# Fitting a minibinder to a Sphingomonas dehydrogenase-like protein

A surface that mixes exposed hydrocarbon with polar loops and charged side chains poses an awkward chemical problem. A binder has to cover the greasy patches while replacing the hydrogen bonds that nearby polar groups would otherwise make with water. Here that surface belonged to a short chain dehydrogenase-like proteobacteria domain-containing protein from Sphingomonas, and the binder was an 81-residue minibinder.

The target sequence, possibly a single domain of the protein: MVRLTLESDGDIVSLIRRAEAESIVVVVQASANALWTALARAAIPPLAIERAPDCRVNAVFAEEGAREDDVDAAAVFLDHARSTTGQIIDVRPPGLG

The starting binder: MLLSREESEFEVEGYPVSMSLEVVRIGEKRLLARSVKLRIGDELYESRAIAPSATPEMVRESRREAREAAAFLIELEERLR

In silico complex, binder last:
């Protein structure tokens, strides 16, 4: 498994296309740039189809304040899901209630 | 291009879950698209994933992983509430 971190304004297509692995999980960090975030999300299914069947591509979108443990659990789950590519899990911070 | 579609309903940890499995052709690839919908409280969650083939083995694996995905999302949601 290769876990990649994508910071705001990064190039998700180049990041994924350069990676060599049987499983890629991209952790997309929170960004105030809503257009960039929407484009990054939209790129995941097409990139997953492009890399299938040899390389699975999944993503975790971490909201600001998301706990590192929750993000890690999502990434581990996606890596272990052998029949899963193109899946996105959104991780938000815990609520007050 | 949609080649076939199956739907099923079940429960995971007491939550109603519906699933669709679709065999689709995208270019030269024949893929199995999975959609899992579950309702947790007032929220509707949809988990979409793809598998690289539609062999009987891959269909069985995708059904198992659909249940595991629903369980993971339920547990995550309960932790984040």
């Amino acid at each position: 498994m290769v876990r990649l971190t994508l910071e705001s304004d990064g190039d998700i297509v180049s990041l994924i296309r350069r990676a060599e692995a049987e499983s890629i999980v991209v952790v997309v960090q929170a960004s105030a740039n809503a257009l960039w975030t929407a484009l990054a999300r939209a790129a995941i299914p097409p990139l997953a189809i492009e890399r299938a069947p040899d390389c699975r591509v999944n993503a975790v979108f971490a909201e600001e304040g998301a706990r590192e443990d929750d993000v890690d659990a999502a990434a581990v789950f996606l890596d272990h899901a052998r029949s899963t590519t193109g899946q996105i899990i959104d991780v938000r911070p815990p609520g007050l209630g | 291009m949609l080649l076939s579609r199956e739907e099923s309903e079940f429960e995971v940890e007491g939550y109603p879950v519906s699933m669709s499995l679709e065999v689709v052709r995208i270019g030269e690839k024949r893929l199995l698209a999975r959609s899992v919908k579950l309702r947790i409280g007032d929220e509707l969650y949809e988990s979409r994933a793809i598998a690289p083939s539609a062999t009987p083995e891959m269909v069985r694996e995708s059904r198992r992983e659909a249940r595991e995905a629903a369980a993971f999302l339920i547990e995550l949601e309960e932790r984040l509430r």

All structures and binding effects described here were computed, and would need experiments to confirm them. Each variant was built from, and compared with, the best design so far, called the reference.

1. I26Y replaced an isoleucine on the binder's second strand that rested against target I49. Bearing this substitution, the binder was predicted to bind more strongly, and it became the reference. The tyrosine touched the same residue, so the gain may have come from a broad ring covering that hydrophobic side chain better.

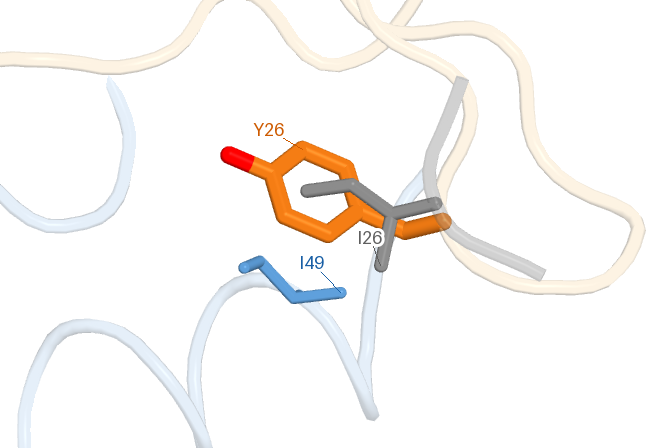
I26Y beside target I49, with the old side chain in gray, the new one in orange and the target in blue. Dashes in these pictures mark polar contacts in a single prediction; the text counts only contacts that most of the models share.

2. E77D shortened a glutamate on the binder's helix that formed a salt bridge with target R92. The variant lost a great deal of predicted affinity. Aspartate still made the bridge, so the contacts did not explain the drop, though a shorter side chain might have paired under strain.

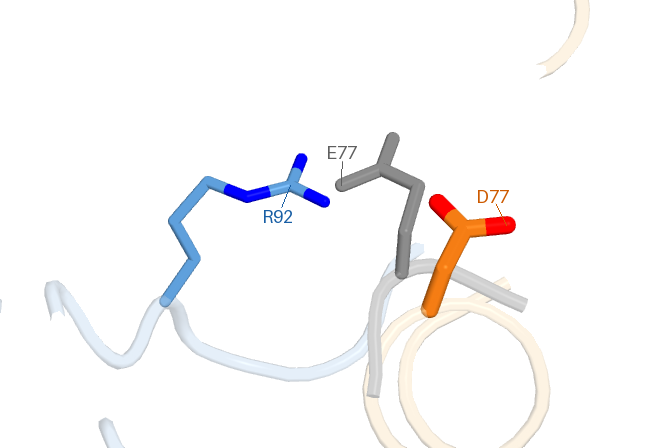
E77D shown with target R92.

3. K29R changed a third-strand lysine that hydrogen bonded to the backbone of target I49, E50 and A52. The modeled complex suggested looser binding than in the reference. Arginine kept the bonds to I49 and A52 but missed E50, and binder A51 lost touch with target S83. Lysine's compact ammonium group probably fitted this cluster of backbone oxygens better than a flat guanidinium.

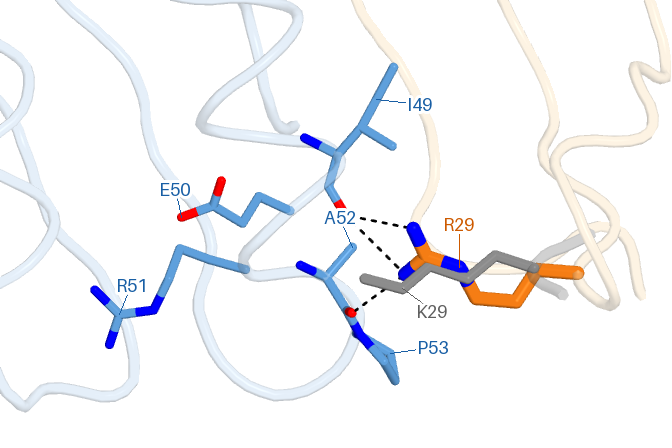
K29R alongside the target stretch from I49 to P53.

4. L73Y altered a helix leucine that had no stable contact with the target. With it applied, binding was predicted to be reduced. The tyrosine did add a hydrogen bond to target Q87, which perhaps failed to repay the cost of accommodating the ring and stripping water from its hydroxyl.

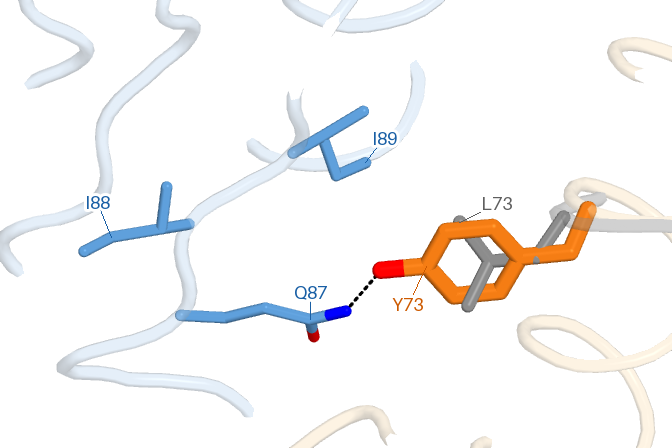
L73Y with target Q87, I88 and I89.

5. F72L replaced a helix phenylalanine nestled among target A73, A74, F77 and I89. With leucine there, the binder was expected to bind less strongly. The smaller side chain reached only A74 and F77, probably leaving part of this hydrophobic patch unfilled.

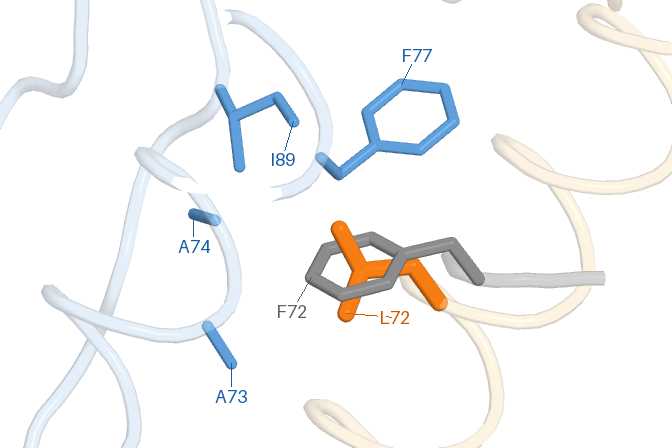
F72L among target A73, A74, F77 and I89.

6. R34N exchanged a third-strand arginine that hydrogen bonded to target T84. The variant lost computed affinity. Asparagine made no lasting contact, likely because it was too short, and the contact between binder A51 and target S83 also disappeared.

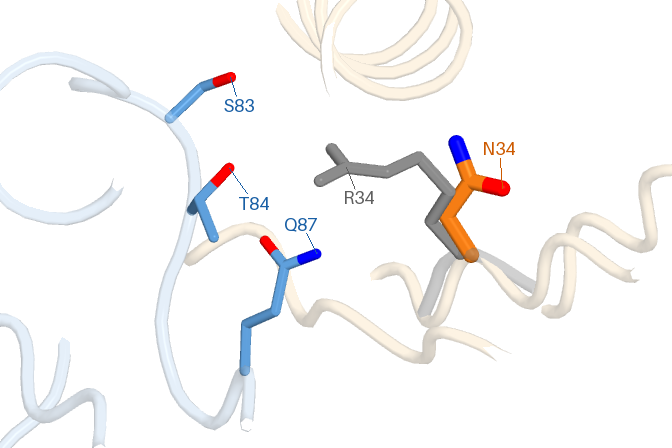
R34N with target S83, T84 and Q87.

7. R79Y replaced an arginine near the end of the helix that was salt bridged to target D70. Modeling indicated that it loosened binding. Tyrosine lay against D70 and hydrogen bonded to target R67, apparently a poor trade for a pair of opposite charges.

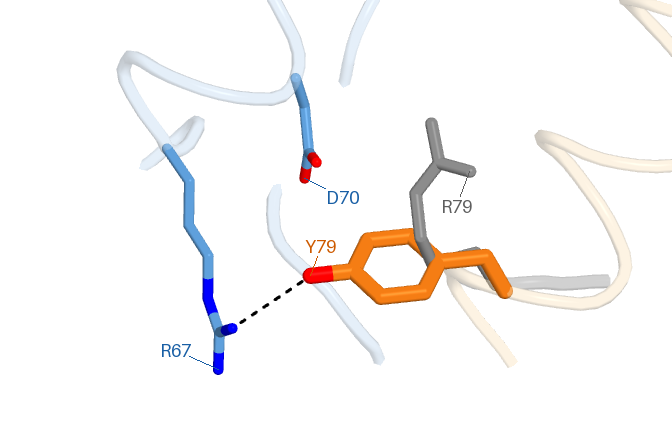
R79Y near target R67 and D70.

8. R34A returned to the arginine that bonded to target T84, this time leaving a methyl group. Predicted binding was reduced. Alanine had no persistent contact, and while binder A49 now touched target T84, binder A51 parted from target S83. Together with R34N, this suggested that the position needed a long hydrogen bond donor.

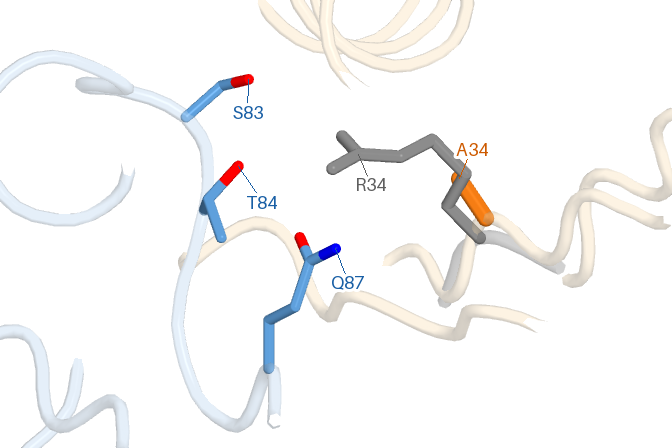
R34A with target S83, T84 and Q87.

9. F72M put a flexible chain in place of the ring that met target A73, A74, F77 and I89. Bearing it, the binder was predicted to bind far less strongly. Methionine retained only A73 and F77. Like leucine it missed I89, which pointed to a need for the ring's breadth, although the contacts left the larger loss unexplained.

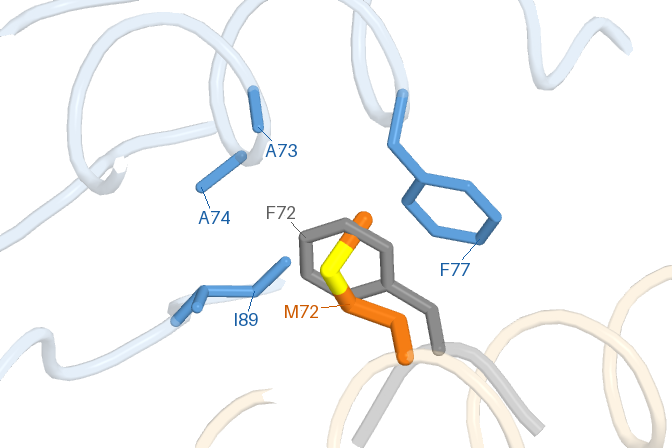
F72M among target A73, A74, F77 and I89.

10. Y26H swapped the recently introduced tyrosine, which leaned on target I49, for another aromatic residue. The variant lost affinity in the model. Histidine still touched I49, as both isoleucine and tyrosine had, but its smaller, more polar ring plausibly made a poorer cover than tyrosine's.

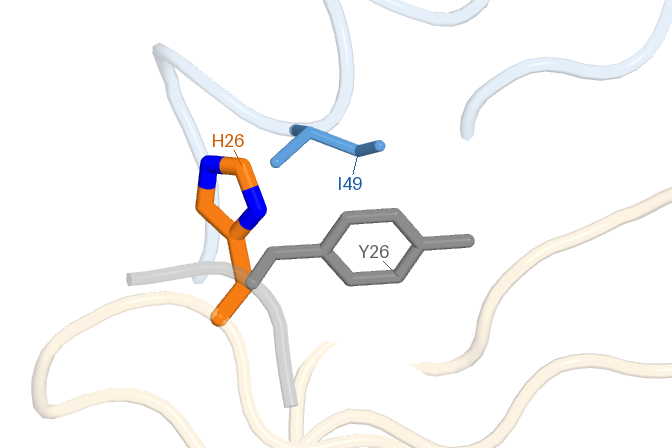
Y26H beside target I49.

11. L76W enlarged a helix leucine that sat against target D70. The modeled complex suggested much looser binding. Tryptophan kept that contact and reached target V91, but binder F72 lost its contact with target I89. The bulky indole may have disturbed the seating of the phenylalanine one helical turn away.

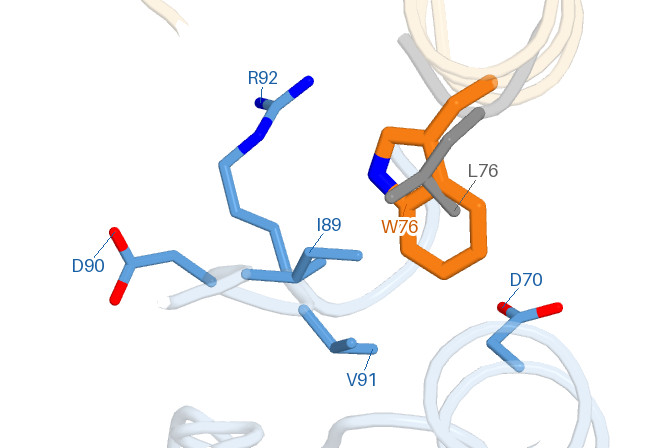
L76W with target D70 and the stretch from I89 to R92.

12. I50L changed a fourth-strand isoleucine that touched target I49 and T85 and shared a backbone hydrogen bond with T85. With it applied, computed binding was enhanced, and I26Y/I50L became the reference. Leucine kept the same partners and backbone bond, so the contacts offered no explanation. Moving the branch point away from the backbone may simply have eased the fit.

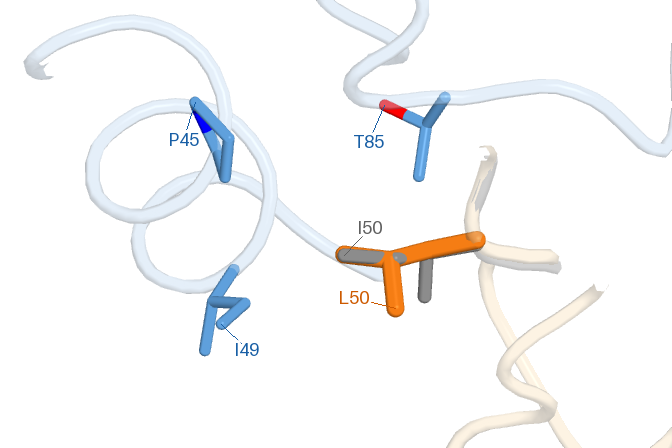
I50L with target P45, I49 and T85.

13. E65L replaced a helix glutamate that lay against target A81 and S83, hydrogen bonding to the backbone of R82, S83 and T84 and to the side chains of the latter two. The resulting binder was predicted to bind less strongly. Leucine touched target F77, A81 and S83 but gave up all of those bonds. Hydrocarbon probably could not stand in for a carboxylate against this polar loop.

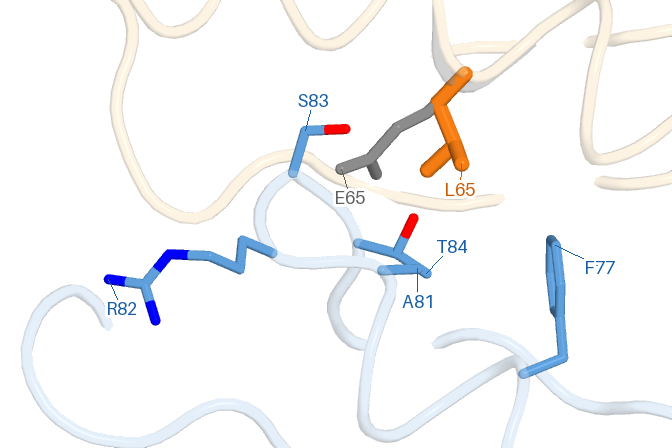
E65L with target F77 and the stretch from A81 to T84.

14. E43R reversed the charge of a fourth-strand glutamate that had no regular partner on the target. The variant lost predicted affinity. The new arginine pressed against target R92, and repulsion between the positive charges likely outweighed the added contact.

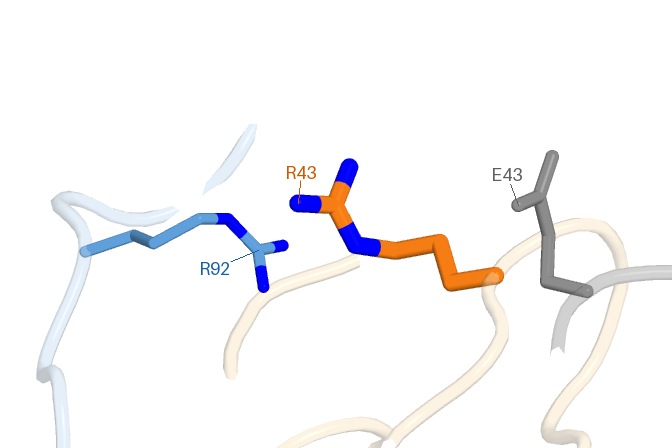
E43R shown with target R92.

15. K29H revisited the lysine that bonded to the backbone of target I49, E50 and A52. According to the model, it loosened binding greatly. Histidine held no stable contact at all, presumably being too short and mostly uncharged. That was consistent with the milder loss for arginine, which had kept some of the bonds.

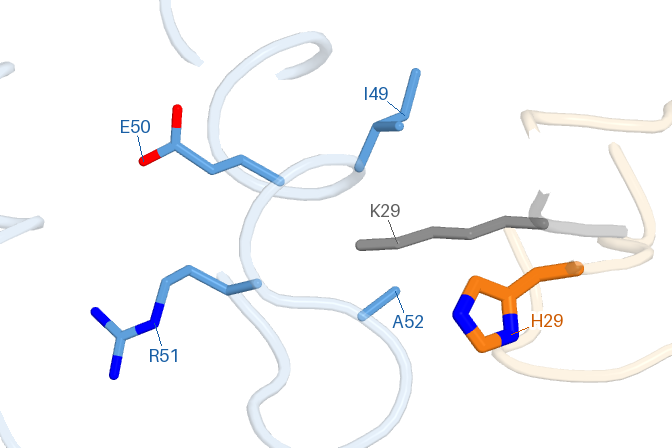
K29H alongside target I49, E50, R51 and A52.

16. A69L extended a helix alanine that touched target F77. With it applied, binding was predicted to be enhanced, and the substitution was kept. Leucine contacted both F77 and Q87 of the target. Binder S62 also gained a backbone hydrogen bond to target S83, and binder E68 regained contact with target F77. The larger side chain probably filled spare room and helped settle the helix.

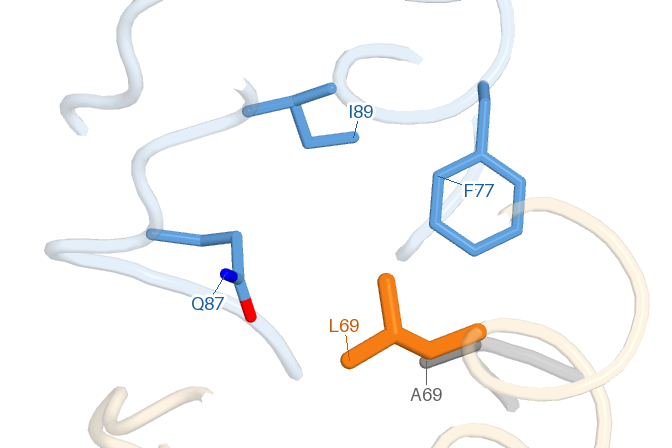
A69L with target F77, Q87 and I89.

The best design overall was I26Y/I50L/A69L, predicted to bind far better than the starting binder through a confidently modeled interface.

Its sequence: MLLSREESEFEVEGYPVSMSLEVVRYGEKRLLARSVKLRIGDELYESRALAPSATPEMVRESRREARELAAFLIELEERLR

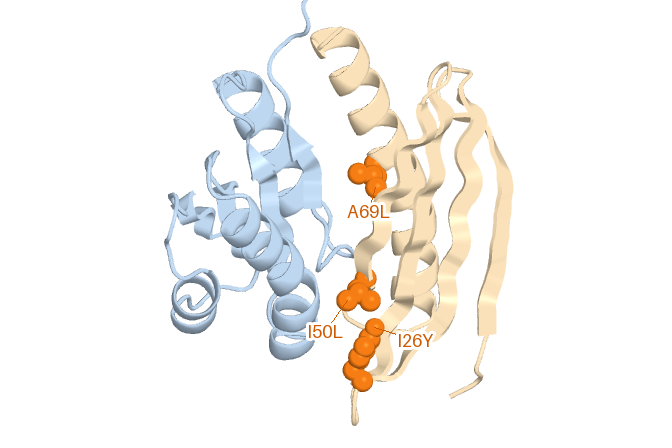
The final complex, with the target in pale blue, the binder in pale orange and the side chains changed by I26Y/I50L/A69L as orange spheres.

For this target, the predictions favored close hydrophobic cover in two places. Target I49 was best served by a large aromatic ring at binder position 26 and a leucine at 50, whose backbone paired with target T85. The patch around target F77 favored leucine at binder position 69 and phenylalanine at 72, with leucine preferred over tryptophan at nearby 76.

Around those patches, the predictions favored polar side chains with suitable reach and charge: binder K29 for the target backbone from I49 to A52, binder R34 and E65 for the loop around target T84, binder E77 for target R92, and binder R79 for target D70. They argued against shortening or neutralizing these residues, shrinking binder F72, adding large rings at binder positions 73 or 76, and placing a positive charge beside target R92. A new contact alone was a poor guide, since several variants added one and lost predicted affinity, whereas every retained substitution built on a hydrophobic contact that already existed.